Our target is coenzyme PQQ synthesis protein D, or PqqD, from Nocardioides, and the sequence here may be one domain of it: MRIVRRPVTDELLIDGELVVLIDDQVLVLSEVASTALHGLVTDVWTSSEDLTACLEASVGLPEEGESAVFALVSSLESAGLVDVDR

We start from an antibody Fv, numbered sequentially along each chain: VH: EVKLVESGGGLVKLGGSLKLSCAASGFTRSNILMSWVRQTPEKRLELVAAIIAGGRYTYYPDTVKGLFTISRDNAKNTLYLQMSRLKSEDTALYYCTRNPVPRLDGELPSYWGQGTSVTVSS VL: DIVLTQSTSSLSASLGDRVTITCRASQDISNKLSWYQQRPDGTVKLLIYYASNLHSGVPSRFSGSGSGTDYSLTITNLEQEDIATYFCQQFVKTLSPTFGGGTKLEIK

The predicted pose of the binder on its target:
């Protein structure tokens, strides 16, 4: 699958966590989610394999790493931070 | 232990000014969104100012816009509310709060101080 | 602005009772609602967040429910320490929350 980052109004990095502003909404991302979103580019599609490699290199992944990345991407999609092409 | 301690309240004349302070301690994470909430004599709760960490974004309801100014000193871990041209309807108990901020993981903690009383007299 | 209405401003009940406090929003708030307890000395504590999640350290006799525009706080087995005023708060717009008018609970 492929993932692309949606634009946000603003973002701040505070103590390793991304704080995103989407209009009047403020959302705080975990360190892992922040790393994932940082590895994605607005309007540039990234493969799930490339994202997985980025996360493995940066923060490491649990034994079920593919499932963890899928769950993370689903959370980001539900929050409106990414689009996913399956 | 998380603590928010307000100070600077008191009796002030109509049209006067007052600056409230709130000392924050015991937080393991940054105070991303902080605010001042007041409780009127009628016991209604109203947001009067909010600020995002770093001071980049502030919010004021129309009732106090241009009259109140929220600010923070991150080095002192202190939140301020500068109030100007005070009116009788500004008489209230003023709470310093760490507002609920949605997190991707679903946690939404909120913390309140004890409040500091402001009485505006003619 | 999103208006929250707590239709009951004062409620009297006996120790051991079950009470329900309601909060109605002027529009769908999608469970973005918190409940707070304000004790007589003025201290305010979070009870419930995101409509139904119990905050850490809060007794299990407190629970929250509801969806859309209609929300409730339920307290079972009322204790003397539950004498307080209860407020709902919406956080649909993170920078500009609004509050219900409060429900004062007294134990006879």
């Amino acid at each position: 699958m492929r993932i692309v980052r949606r634009p946000v109004t603003d973002e701040l990095l505070i103590d390793g966590e991304l704080v995103v502003l989407i209009d009047d909404q403020v959302l705080v991302l975990s360190e892992v989610a922040s790393t994932a979103l940082h590895g994605l580019v607005t309007d540039v599609w990234t493969s799930s394999e490339d994202l997985t490699a980025c996360l493995e290199a940066s923060v490491g992944l649990p034994e079920e790493g593919e499932s963890a990345v899928f769950a993370l991407v689903s959370s980001l999609e539900s929050a409106g931070l990414v689009d996913v092409d399956r | 232990e998380v603590k928010l301690v307000e100070s600077g309240g008191g009796l002030v004349k109509l049209g006067g000014s007052l600056k409230l302070s709130c000392a924050a301690s015991g937080f393991t994470r940054s105070n991303i969104l902080m605010s001042w909430v007041r409780q009127t004599p009628e016991k209604r709760l109203e947001l009067v100012a909010a600020i995002i960490a770093g001071g980049r974004y502030t919010y004021y309801p129309d009732t106090v816009k241009g009259l109140f100014t929220i600010s923070r000193d991150n080095a002192k871990n202190t939140l301020y509310l500068q109030m100007s041209r005070l009116k009788s309807e500004d008489t209230a108990l003023y709470y310093c709060t760490r507002n609920p901020v949605p997190r991707l993981d679903g946690e939404l903690p909120s913390y309140w101080g004890q409040g500091t009383s402001v009485t505006v007299s003619s | 602005d999103i208006v929250l209405t707590q239709s009951t401003s004062s409620l009297s009940a006996s120790l051991g009772d079950r009470v329900t406090i309601t909060c109605r929003a002027s529009q769908d708030i999608s469970n973005k609602l918190s409940w707070y307890q304000q004790r007589p000395d003025g201290t305010v504590k979070l009870l419930i967040y995101y409509a139904s999640n119990l905050h850490s350290g809060v007794p299990s006799r407190f629970s929250g429910s509801g969806s859309g525009t209609d929300y409730s706080l339920t307290i079972t087995n009322l204790e003397q320490e539950d004498i307080a005023t209860y407020f709902c708060q919406q956080f649909v717009k993170t920078l500009s929350p609004t509050f219900g008018g409060g429900t004062k609970l007294e134990i006879k």

The site consists mostly of strands and loops. It offers hydrophobic side chains such as L12, V19 and V26 through L29, alongside acidic ones such as D10, E17 and D24. All the structures and outcomes you will hear about are computed, not measured. Each step modifies the best design so far, which I call the incumbent.

We begin in CDR-L3 with light-chain V92->A, and predicted affinity is higher. Both residues hydrogen-bond to the target's Q25 through their backbone, which needs no particular side chain. Nearby, light-chain L95 gains packing on target V26, which may help. This becomes the incumbent.

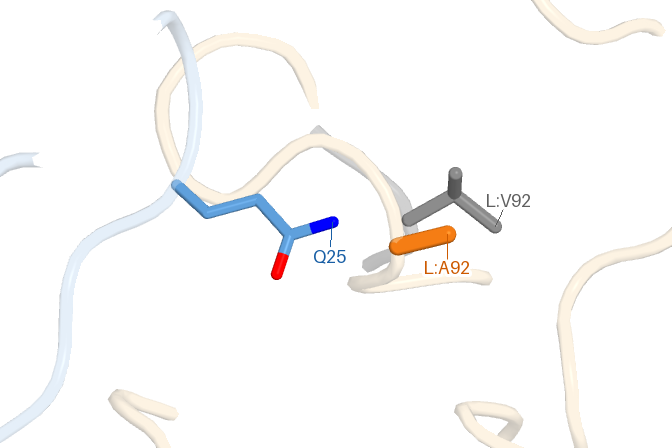
Light-chain V92->A beside target Q25, with the old side chain gray, the new one orange and target residues blue. The close-ups each come from a single predicted structure, whose polar contacts are dashed; the text follows the consensus of the predictions, so the two can differ.

Next come heavy-chain R56->W and L104->T, which leave predicted affinity about the same. In CDR-H2, tryptophan trades a salt bridge with target D10 for a hydrogen bond and broad packing on D10, E11, L12 and V19. In CDR-H3, threonine loses target S75 but reaches L27 and hydrogen-bonds to the S30 backbone. Gains and losses may cancel, and the incumbent stays.

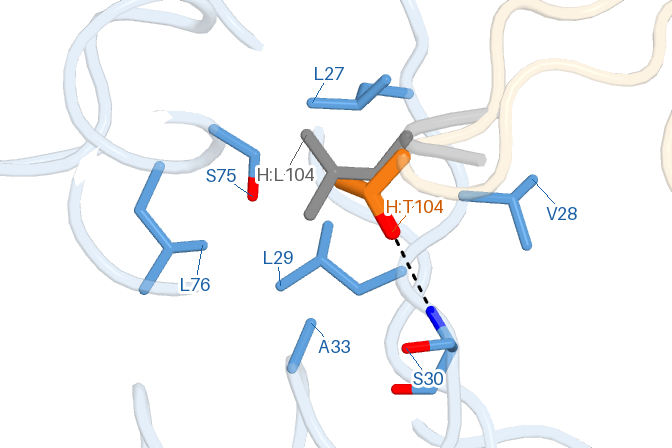
Heavy-chain L104->T with target L27 through S30, A33 and S75.

Now take heavy-chain Y57->F and P102->F with light-chain T94->V. Predicted affinity is far lower. The original residues hydrogen-bond to target D10, V28, and D24 and V26, respectively. Two hydroxyls disappear and a bulky ring replaces proline, but the model cannot place this variant reliably, so the cause stays open.

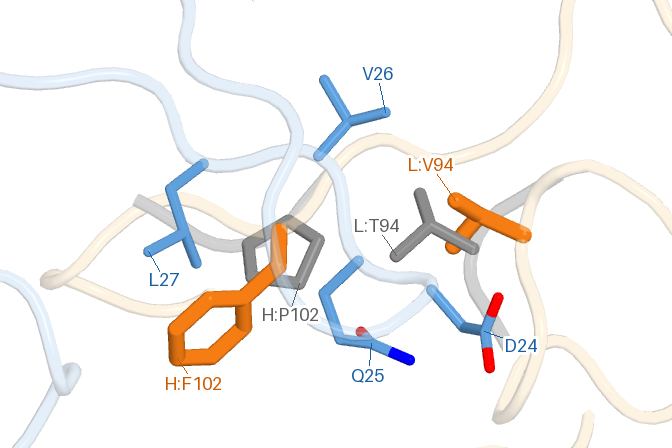
Light-chain T94->V and heavy-chain P102->F with target D24 through L27.

Heavy-chain P102->V, on its own, lowers predicted affinity. Valine keeps the backbone hydrogen bond to target V28 and adds packing on Q25 and L27, while heavy-chain L104 loses target S75. Extra contacts evidently need not make a better design.

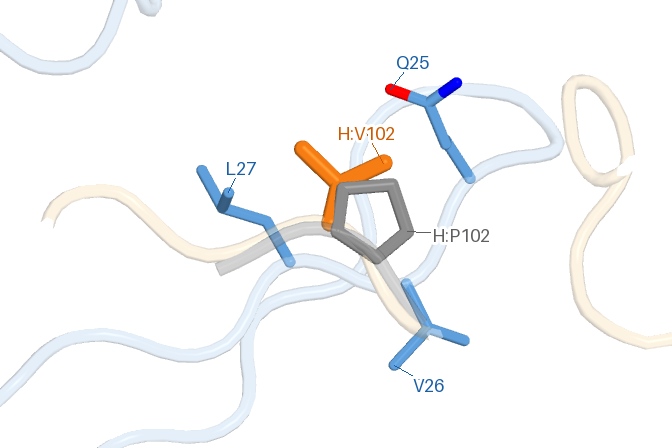
Heavy-chain P102->V with target Q25, V26 and L27.

The following step combines heavy-chain R56->W, P102->K and L104->T, and predicted affinity comes out higher. Tryptophan again spreads over target D10, E11, L12 and V19, and threonine now reaches A33 too. Lysine keeps proline's bond to V28 and packs on L27.

The other two replacements were neutral as a pair, so lysine makes the difference in this background. Why is less clear, since valine also reached L27. Perhaps a flexible, positive side chain suits this acidic target, though no salt bridge appears. We carry all three forward.

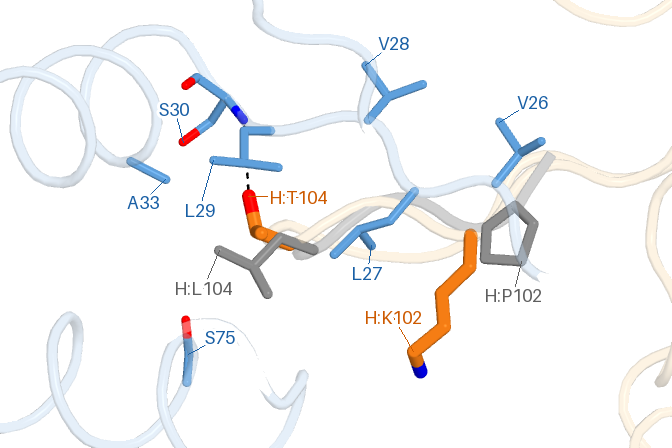
Heavy-chain L104->T and P102->K with target V26 through S30, A33 and S75.

With light-chain L95->R, predicted affinity is lower. Leucine has no lasting target contact in this incumbent, whereas arginine forms a salt bridge with target D24. Meanwhile, light-chain T94 loses a hydrogen bond to the D24 backbone. The new charge pair may not repay that disturbance.

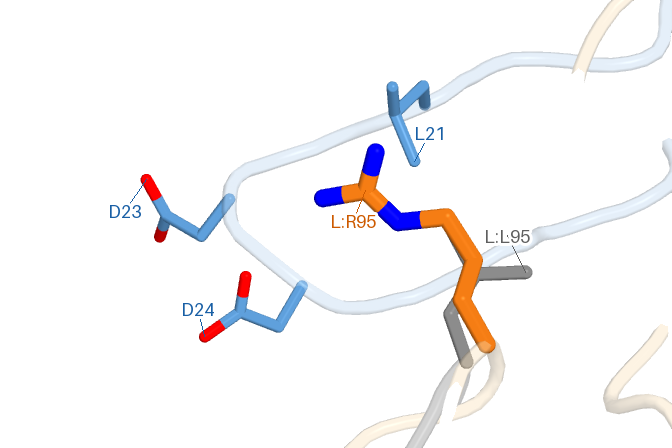
Light-chain L95->R with target L21, D23 and D24.

We turn to heavy-chain S30->T, in CDR-H1, with light-chain T94->K. The result is much lower predicted affinity. The new threonine turns a marginal contact with target D15 into a hydrogen bond. But lysine only grazes target D24, Q25 and V26, where T94 had packing and hydrogen bonds, and light-chain K93 loses D24 too. I suspect the long side chain, though neither replacement is tested alone.

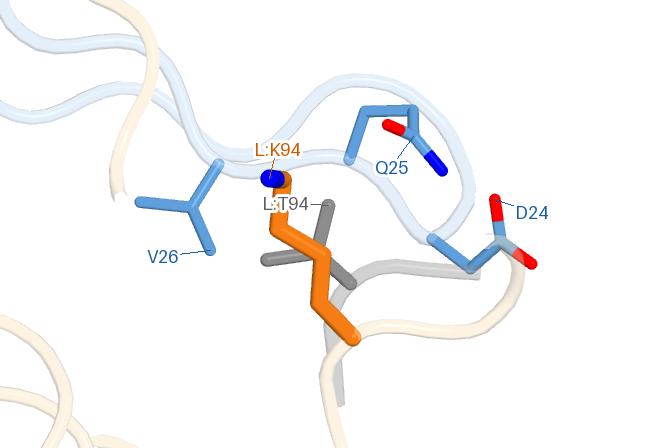
Light-chain T94->K with target D24, Q25 and V26.

Pairing heavy-chain V101->G with light-chain L95->I also gives far lower predicted affinity. In the incumbent, V101 rests against target V28, while L95 makes no steady contact. Glycine would remove that packing and could loosen CDR-H3, but there is no dependable model of the complex to check.

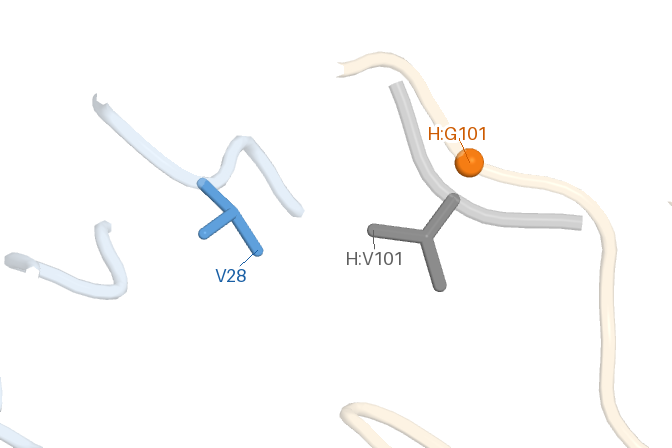
Heavy-chain V101->G near target V28, with the variant overlaid on the incumbent's pose.

Both replacements in the next step lie in CDR-H2: heavy-chain A53->M and Y57->F. Predicted affinity is sharply lower. Methionine packs on target I14, which alanine only brushed. Phenylalanine loses tyrosine's hydrogen bond and packing with target D10, and scarcely reaches L21. The hydroxyl may hold the ring in place, although methionine's bulk could also be responsible.

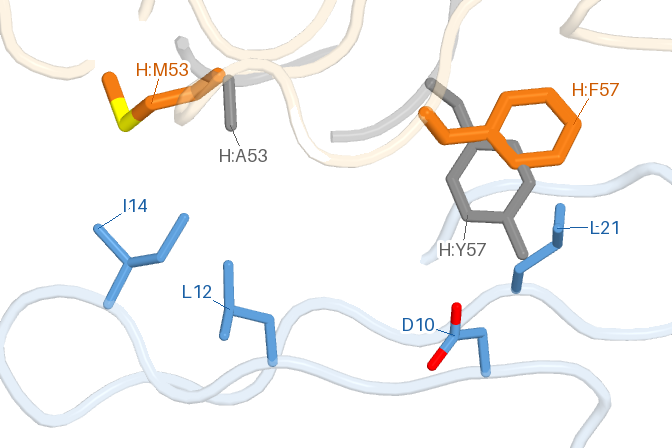
Heavy-chain Y57->F and A53->M with target D10, L12, I14 and L21.

Consider heavy-chain Y57->K, K102->L and R103->W together: predicted affinity is far lower. They remove the tyrosine bonded to target D10, the lysine against L27 and the arginine paired with E17. Tryptophan cannot replace that salt bridge, but the variant's placement is too uncertain to apportion the loss.

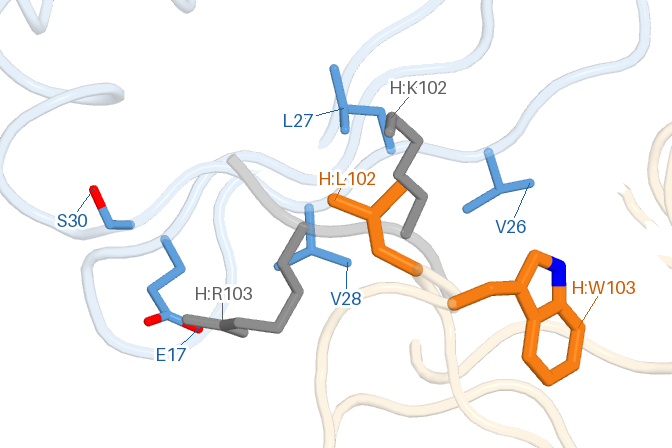
Heavy-chain R103->W and K102->L near target E17, V26 through V28 and S30, with the variant overlaid on the incumbent's pose.

Heavy-chain W56->K, V101->M and K102->F yield much lower predicted affinity. Lysine forms a salt bridge with target D10 but gives up tryptophan's broad packing. Methionine still contacts V28, and phenylalanine keeps the backbone bond there while losing L27. Lost packing is a plausible cause, and light-chain contacts with target Q25 and D24 weaken as well.

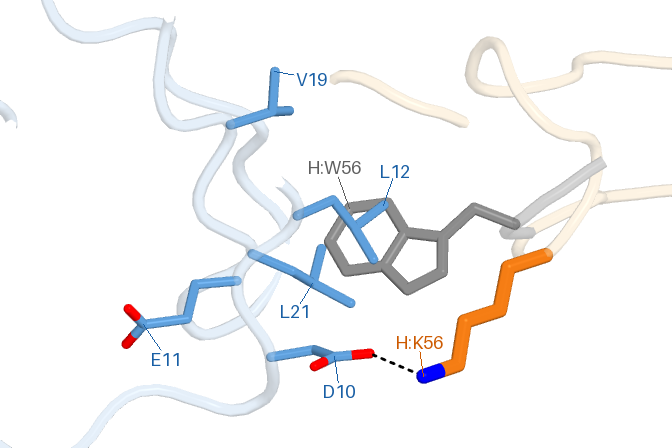
Heavy-chain W56->K with target D10, E11, L12, V19 and L21.

For heavy-chain D105->L with light-chain L95->P, predicted affinity is again far lower. The aspartate lies against target S30, and leucine would put a nonpolar group by that polar residue. Proline could reshape CDR-L3 right beside T94. Both ideas remain guesses, because no convincing arrangement of the complex emerges.

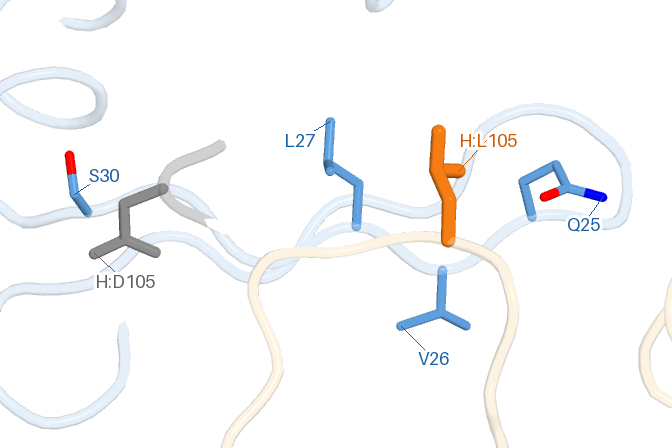
Heavy-chain D105->L near target Q25 through L27 and S30, with the variant overlaid on the incumbent's pose.

A single replacement in CDR-H1, heavy-chain I32->F, makes predicted affinity much lower. Isoleucine packs on target V19, but phenylalanine finds no stable contact. Heavy-chain R29, S30 and N31 pick up contacts with target D15 and E17, suggesting that the loop shifts because the ring does not fit.

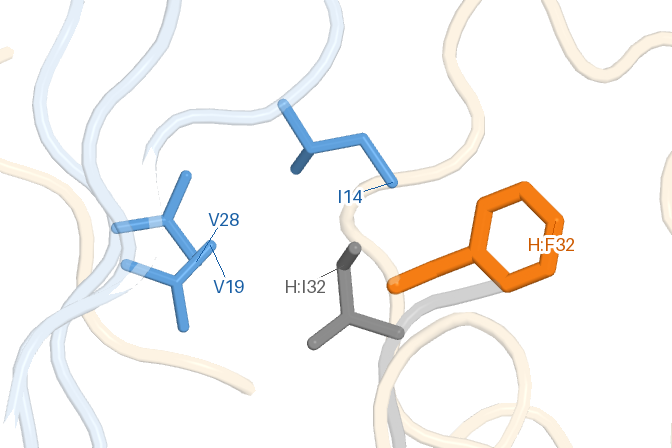
Heavy-chain I32->F with target I14, V19 and V28.

Then we have heavy-chain W56->M and K102->I with light-chain T94->N, for which predicted affinity is lower. Methionine holds none of tryptophan's contacts. Isoleucine keeps target L27 and V28 and adds Q25, while asparagine retains hydrogen bonds to D24 and V26 but loses packing on Q25. Heavy-chain D105 also comes close to target E17, a like charge. Several of these changes could contribute.

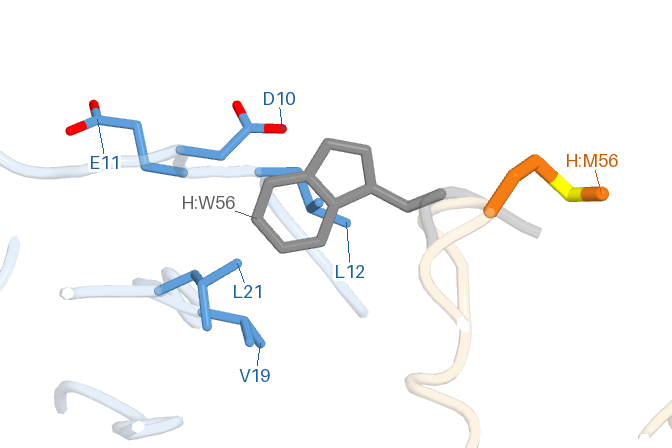
Heavy-chain W56->M with target D10, E11, L12, V19 and L21.

Light-chain A92->V with T94->S gives higher predicted affinity. Valine, the starting residue, keeps the backbone bond to target Q25. Serine preserves most of threonine's contacts with D24 through V26. Light-chain F91 adds a backbone bond to Q25, and heavy-chain V101 shifts from target V28 to V26. A smaller residue at 94 may let the loop settle, but neither replacement is isolated here. Both enter the incumbent.

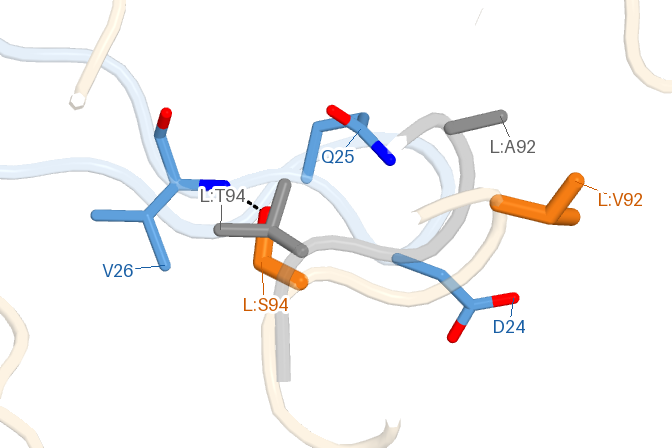
Light-chain T94->S and A92->V with target D24, Q25 and V26.

With heavy-chain V101->L, predicted affinity is far lower. Valine packs on target V26, and adding just one carbon leaves the model without a trustworthy complex. The space may be tight, or the loop may need valine's branching close to the backbone.

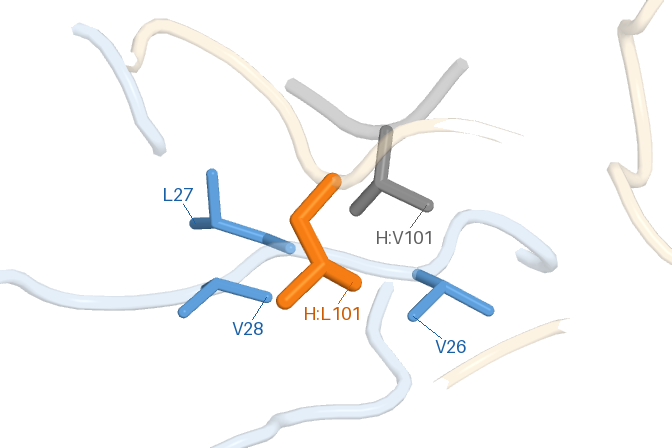
Heavy-chain V101->L near target V26, L27 and V28, with the variant overlaid on the incumbent's pose.

The best design overall therefore differs from the start by heavy-chain R56->W, P102->K and L104->T and light-chain T94->S. Its predicted affinity is far higher, and its interface is modelled with confidence. Here is its sequence: VH: EVKLVESGGGLVKLGGSLKLSCAASGFTRSNILMSWVRQTPEKRLELVAAIIAGGWYTYYPDTVKGLFTISRDNAKNTLYLQMSRLKSEDTALYYCTRNPVKRTDGELPSYWGQGTSVTVSS VL: DIVLTQSTSSLSASLGDRVTITCRASQDISNKLSWYQQRPDGTVKLLIYYASNLHSGVPSRFSGSGSGTDYSLTITNLEQEDIATYFCQQFVKSLSPTFGGGTKLEIK

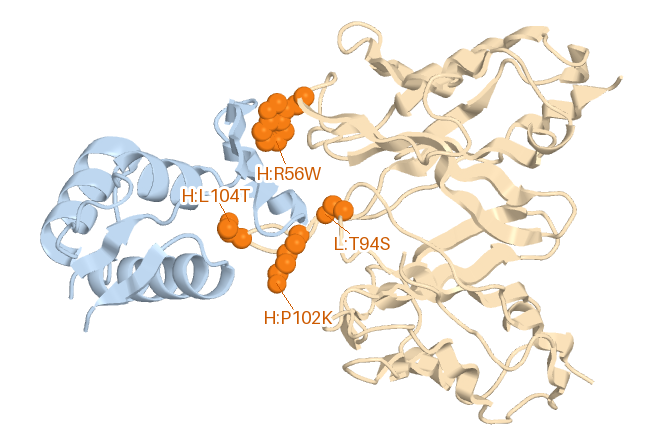
The final complex, with the target pale blue, the binder pale orange and side chains that differ from the start as orange spheres.

So what does this target want? The predictions favor backbone pairing along its D24 to S30 stretch, with heavy-chain 102 and 104 bonding to V28 and light-chain 94 to D24. They favor a small hydroxyl side chain at light-chain 94, and lysine at heavy-chain 102 in company with threonine at 104 and a broad tryptophan at 56. Compact, branched hydrophobic residues suit heavy-chain 32 and 101, against the target's valines. Heavy-chain Y57 and R103, facing target D10 and E17, look worth keeping, though they were only changed in combinations.

The predictions argue against enlarging heavy-chain 32 or 101, and, less directly, against a long side chain at light-chain 94. They also discourage adding a salt bridge at the cost of existing packing or hydrogen bonds.